Designing a minibinder against a DNA-formamidopyrimidine glycosylase family protein

The target was a DNA-formamidopyrimidine glycosylase family protein from Acetobacteraceae.

Target sequence: MPELPEVETVMRGMRVHLEGHTISHASTHHTGLRWPFPPGLAKALSGRRVGGFARRGKYILITLSGGMVALLHLGMSGRIVLSRPDADEPVAPPARPAHLVIETRAGARCGLVDPRRFGMVDLV

Starting binder: EEEEKKEELKEFLEMFEEMVDIIIDILVEAGQVNKVLKNMERLMERLKKVFPNKEEREKIIKKQEEKALKKFKEKLEKLNQ

Structure prediction before any mutation:
Amino acid sequence: MPELPEVETVMRGMRVHLEGHTISHASTHHTGLRWPFPPGLAKALSGRRVGGFARRGKYILITLSGGMVALLHLGMSGRIVLSRPDADEPVAPPARPAHLVIETRAGARCGLVDPRRFGMVDLV
Amino acid sequence: EEEEKKEELKEFLEMFEEMVDIIIDILVEAGQVNKVLKNMERLMERLKKVFPNKEEREKIIKKQEEKALKKFKEKLEKLNQ
């Protein structure tokens, strides 16, 4: 299970790839984790600019344009898979499908992979 | 197996409690105190769907509502000091 230093490291990685970028596309694989995804999560994320990142306990808080905040908890098994838009190497898909994927207009991708589905995602 | 499921339930509820606390903070700090109760209702309705057994569900929801209201009152008091 990710501990606070590991959550901080994950948040910093997400910030490097996503902060200041606009989400071009989001998708989900399944209706959610144990805690159901907010209805219309992918649609609500699409088109929003990622403004910033903060951490509260083990929650990662993602500020989005329009005054929205996404909350992310990785639970026991969750991890974030990141890829850069201009990487020269072709990237094979992850061995497991991500439960939530966001992609920026510049081509960065961020995937939530949570095999035990104990994490949480919510929007405020 | 049954002991593992009980521990997982405890961790899930602790995560839920933390999420509720964070959402209340977000709304209060943004000056949107008027949205706190509506968001608490939204979260409790979602929590009900996680627990299909009606008797267990009622006990869990009542306890979580009481905790959330207590947290909300504490944050309102800090605003007024």

All structures and binding effects here are model predictions, and experiments might show something different.

1. With E11F in the binder's first helix, the modelled interface improved. Glu11 had only grazed target Met1 and Met76, whereas the phenylalanine packed against both, along with Gly75 and Phe118. An aromatic ring probably suited this nonpolar patch better than a carboxylate. This design became the reference.

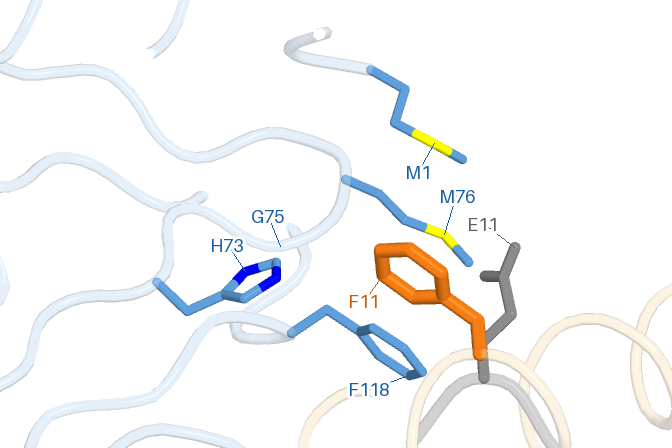
E11F near target Met1, Met76 and Phe118, with the old side chain in gray, the new one in orange and target residues in blue. Only one of the repeated predictions is pictured each time, with dashes for its possible hydrogen bonds; a bond that most other predictions lack is treated as absent in the text.

2. Together, M15V, M19I, R42N and L43R were predicted to be strongly deleterious. Binder Val15 exchanged target Phe118 for packing on Tyr59, while Ile19 gained Leu71 but lost Trp35 and Asp122. In the binder's second helix, Arg43 took over Arg42's bonds to target Asp122 and Leu123, giving up Leu43's contact with Trp35. Reduced cover of that tryptophan may have mattered, but no swap was isolated. The reference stayed.

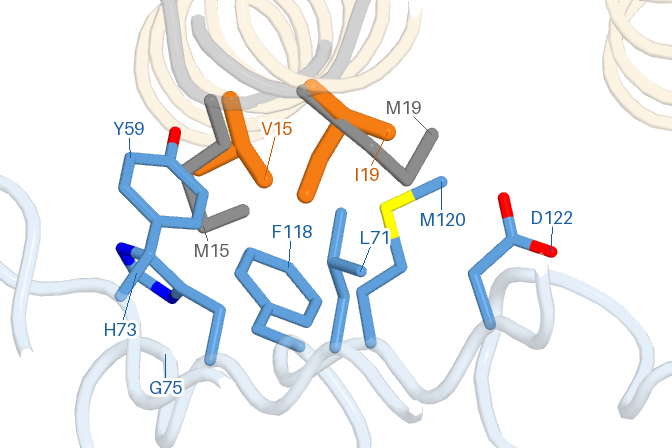
M19I and M15V beside target Tyr59, Leu71, His73 and Met120.

3. The binder carrying E1G, F12M, M15I and M19L was predicted to bind more tightly. Binder Met12 gave up target Met120 but gained a backbone hydrogen bond to Trp35. Ile15 traded target Phe118 for packing on Tyr59, and Leu19 traded Trp35 for Leu71. Position 1 made no lasting contact either way. Binder Glu8 also formed a salt bridge with target Arg34. The gain could not be assigned to one swap, and all four entered the reference.

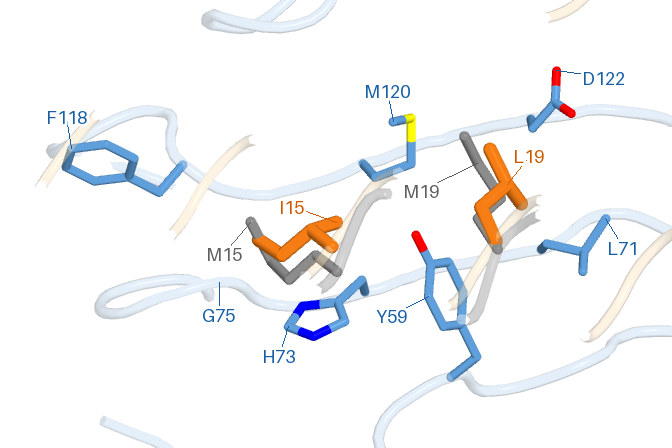
M15I and M19L among target Tyr59, Leu71, His73 and Met120.

4. M12G, I22M and R42M made the modelled interface deteriorate sharply. No reliable bound arrangement emerged, so the new contacts were unknown. In the reference, binder Met12 lay against target Arg34, Trp35 and Phe118, Ile22 against Arg56, Tyr59, Leu61 and Leu71, and Arg42 paired with Asp122. Glycine removes a side chain and weakens helices, and methionine cannot form a salt bridge, so several supports may have failed together. The swaps were discarded.

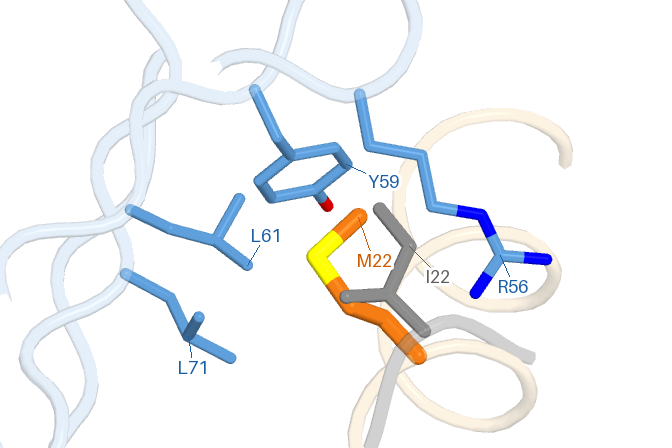
I22M with target Arg56, Tyr59, Leu61 and Leu71.

5. Restoring methionine with I15M was predicted to be neutral. Both binder residues made a backbone hydrogen bond to target Tyr59 and packed on His73 and Met120; methionine touched Gly119 in place of packing on Tyr59. Either nonpolar side chain seemed adequate, suggesting that Ile15 alone did not explain trial 3. The reference kept isoleucine.

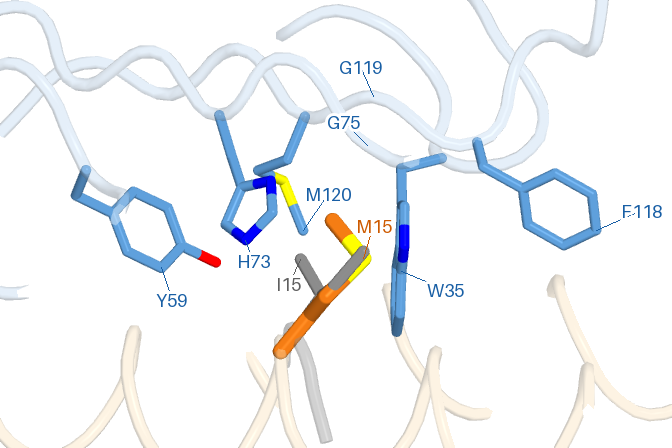
I15M near target Tyr59, His73, Gly119 and Met120.

6. L19M, L43Y and L47Y gave a binder predicted to bind more weakly. Binder Met19 lost target Leu71, Tyr43 hydrogen-bonded to Asp122, and Tyr47 added Pro36 to its Trp35 contact. Meanwhile, binder Arg42 lost its bonds to target Asp122 and Leu123, and Arg46 its bond to Val121. The bulky tyrosines may have displaced these arginines, and the set was dropped.

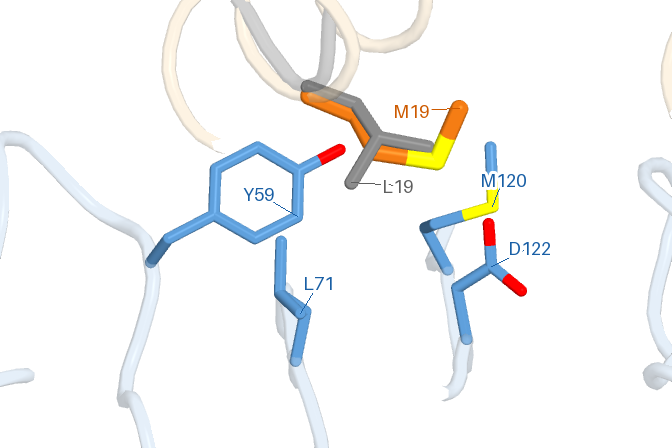
L19M facing target Tyr59, Leu71, Met120 and Asp122.

7. On its own, E8Y was predicted to be highly deleterious. Binder Tyr8 still rested on target Phe118 but could not keep the salt bridge to Arg34. Binder Met12 lost its hydrogen bond to target Trp35, and Leu47 its packing there. In this design, the acid apparently held the end of the helix in a way tyrosine did not. Glu8 stayed.

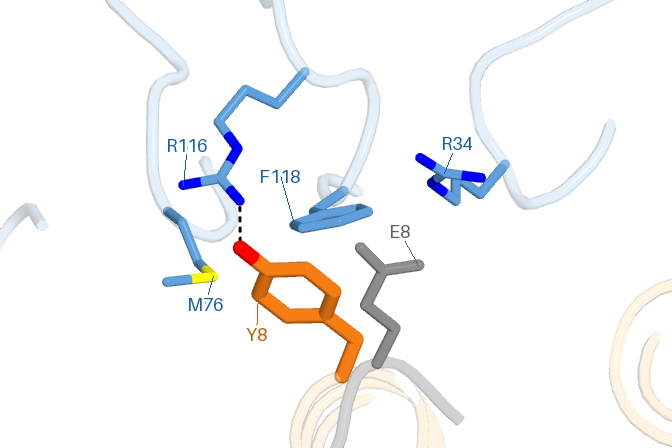
E8Y beside target Arg34, Arg116 and Phe118.

8. The modelled interface deteriorated with M12F, I15M, V33P and K63I. Binder Phe12 kept methionine's packing partners but lost the backbone hydrogen bond to target Trp35, and Met15 packed only on His73. Binder positions 33 and 63 had no stable target contact before or after, though proline could have disturbed the second helix. Since I15M alone had been neutral, the other swaps or their combination probably carried the cost. None was retained.

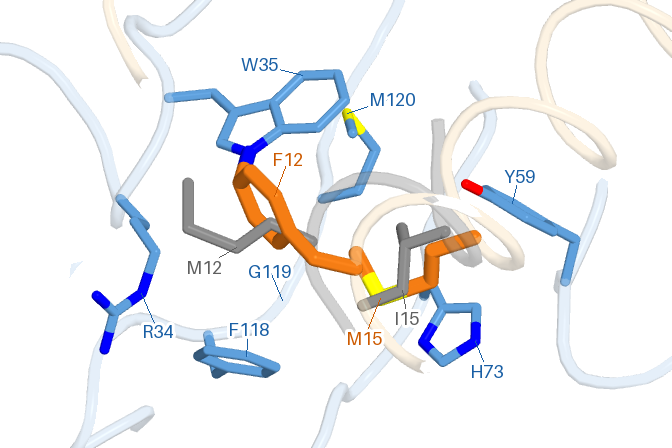
I15M and M12F near target Arg34, Trp35, Tyr59 and His73.

9. Shortening the acid with E8D left the modelled interface essentially unchanged. Like glutamate, binder Asp8 paired with target Arg34 and packed on Phe118. Set beside trial 7, this suggested that charge mattered more than reach here. The reference retained Glu8.

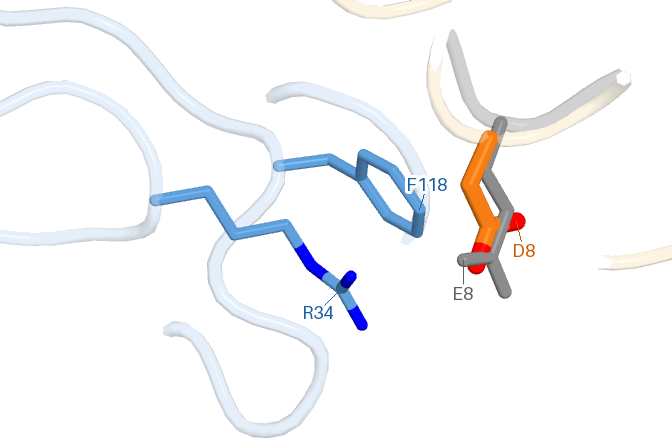
E8D with target Arg34 and Phe118.

10. A30K, N34D and M40I were predicted to be beneficial. Binder Ala30 had made no steady contact, but the longer lysine reached from the end of the first helix to hydrogen-bond with the backbone of target Gly67. Binder positions 34 and 40 remained off the interface. The new bond was a plausible contributor, although effects on the binder's own fold could not be excluded. All three swaps joined the reference.

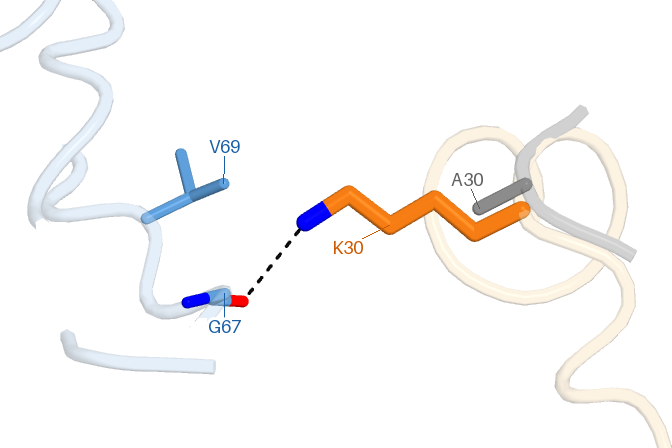
A30K near target Gly67 and Val69.

11. With E18A, I22H and L47M, the binder was predicted to bind far more weakly. Binder Ala18 lost the hydrogen bond to the backbone of target Lys58. His22 gained one to the backbone of target Arg56 but left Leu61 and Leu71, and Met47 no longer held Trp35. A polar ring was probably a poor substitute for isoleucine against two leucines, though the other losses may have contributed. The reference stood.

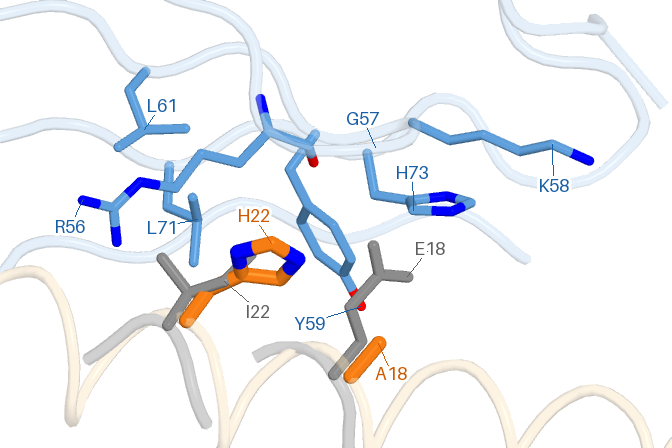
I22H and E18A near target Arg56, Lys58, Tyr59, Leu61 and Leu71.

12. A steep deterioration of the modelled interface followed E8W, L27R and E29S, and the binder could not be placed with confidence. The swaps removed the acids that had paired with target Arg34 and Arg56, and put a charge where binder Leu27 had packed on target Val124. Any of these might have contributed, and all were rejected.

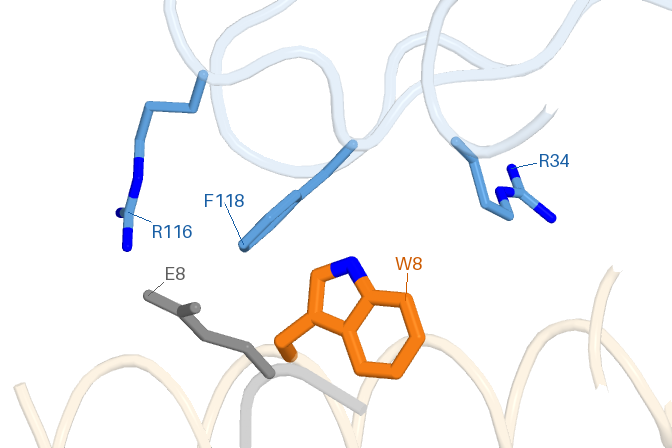
E8W beside target Arg34, Arg116 and Phe118.

13. E8Y, I26W and E29Q together were predicted to be neutral. Binder Tyr8 lost target Arg34 but this time hydrogen-bonded to Arg116. Trp26 kept target Leu61 and exchanged Val124 for Thr63 and Val69, while Gln29 gave up the salt bridge to Arg56. The new hydrogen bond or the tryptophan's packing may have offset the cost of tyrosine seen in trial 7. The reference was unchanged.

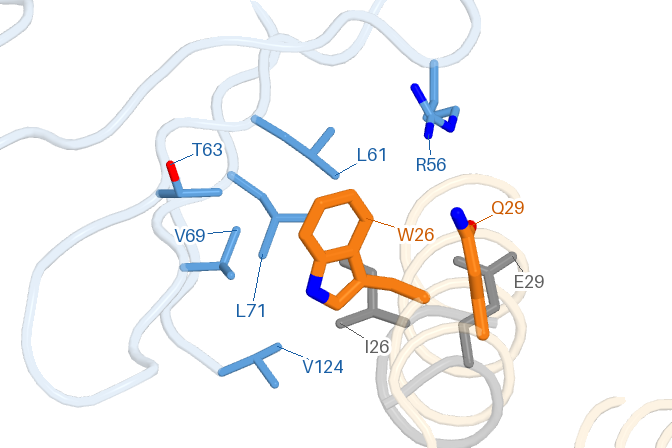
I26W and E29Q near target Arg56, Leu61, Thr63 and Val69.

14. The combination of F16W, E18L and L43K was predicted to be deleterious. Binder Trp16 packed on target Trp35 as phenylalanine had, and Leu18 kept Tyr59 but lost the bond to Lys58. Binder Lys43 formed a salt bridge with target Asp122 while Arg42 lost its own. As in trial 2, a positive charge at position 43 seemed only to replace an existing pairing. These swaps were set aside.

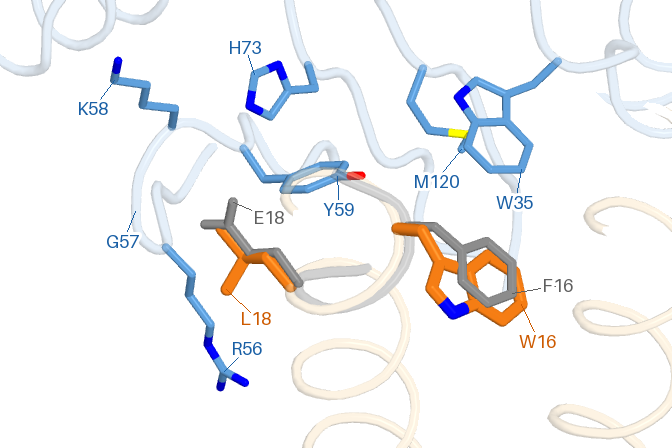
E18L and F16W near target Trp35, Lys58 and Tyr59.

15. Tested alone, L19M made no appreciable difference to the modelled interface. Binder Met19 lost target Leu71 but kept Tyr59, Met120 and Asp122. The site apparently accepted either nonpolar residue, which pointed toward the tyrosines as the trouble in trial 6. Leu19 remained.

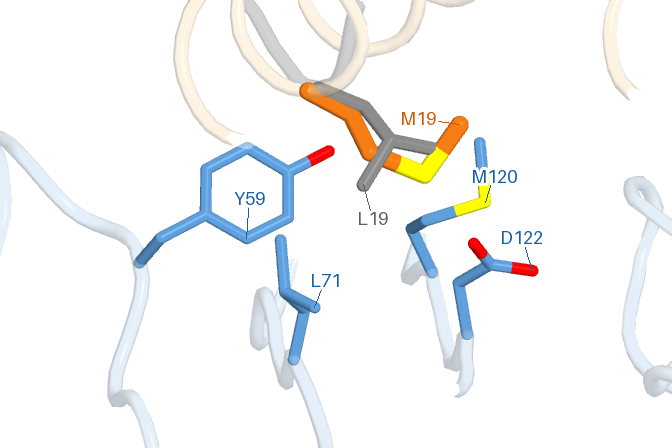
L19M among target Tyr59, Leu71, Met120 and Asp122.

16. F11K, E18D, D25N and R46K were predicted to be neutral overall. Binder Lys11 retained only target Met76, Asp18 lost the bond to Lys58, and Asn25 gave up a faint contact with Arg56. Binder Lys46 lost the bond to target Val121 but kept those to Pro36 and Asp122, and added packing on Trp35, Pro36 and Met120. That packing may have compensated for the loss of Phe11's ring. The swaps were not adopted.

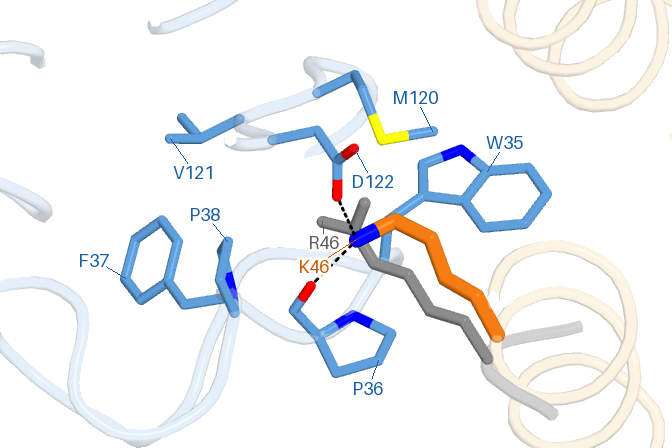
R46K near target Trp35, Pro36, Met120 and Asp122.

17. After F16N, the binder was predicted to bind about as tightly as the reference. Binder Asn16 still touched target Trp35, so an aromatic ring seemed unnecessary there. Binder Glu18 and Arg46 lost backbone hydrogen bonds, while Glu8 and Asp25 gained salt bridges to target Arg116 and Arg56, perhaps balancing the loss. Phe16 was kept.

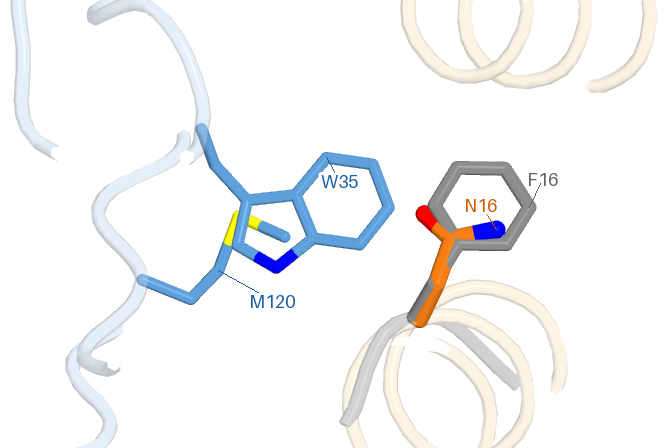
F16N beside target Trp35 and Met120.

The best design overall was the reference from trial 10, carrying E1G, E11F, F12M, M15I, M19L, A30K, N34D and M40I. Its modelled interface was confident and greatly improved over the start.

Final binder: GEEEKKEELKFMLEIFEELVDIIIDILVEKGQVDKVLKNIERLMERLKKVFPNKEEREKIIKKQEEKALKKFKEKLEKLNQ

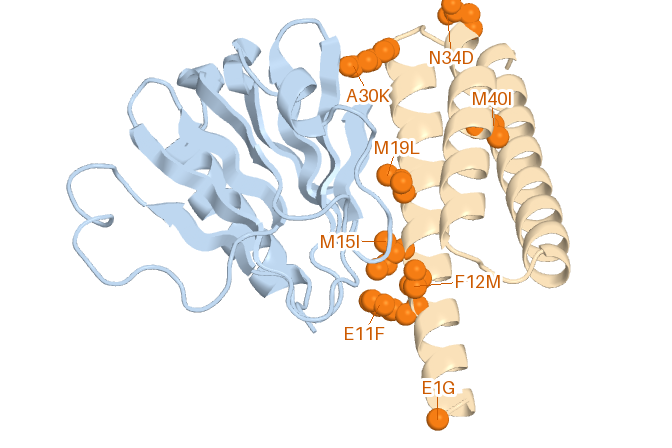
The final complex, with the target in pale blue, the binder in pale orange and side chains that differ from the start as orange spheres.

The predictions favored a nonpolar face along the binder's first helix. Phenylalanine at 11, against target Met1, Met76 and Phe118, was the only gain traced to a single swap, although lysine was tolerated alongside other changes. Methionine at 12 lay against target Trp35 and Phe118. Isoleucine or methionine at 15 and leucine or methionine at 19 suited the surface around target Tyr59 and Met120. Ile22, Ile23, Ile26 and Leu27 extended the face over target Leu61, Leu71 and Val124, while Leu47 and Val50 covered Trp35 from the second helix. Position 16 did not need a ring.

Around this face, the predictions favored an acid at binder position 8 for target Arg34, and Arg42 with a basic residue at 46 for target Asp122. Lys30, reaching target Gly67, came with a gain, but the bonds made by binder Glu18 and Glu29 could be lost without a net penalty. The predictions argued against an aromatic residue at 8 without compensating contacts. Less certainly, because they came in groups, they also disfavored glycine at 12, histidine at 22, arginine at 27, and swaps that cost Arg42 its pairing with target Asp122.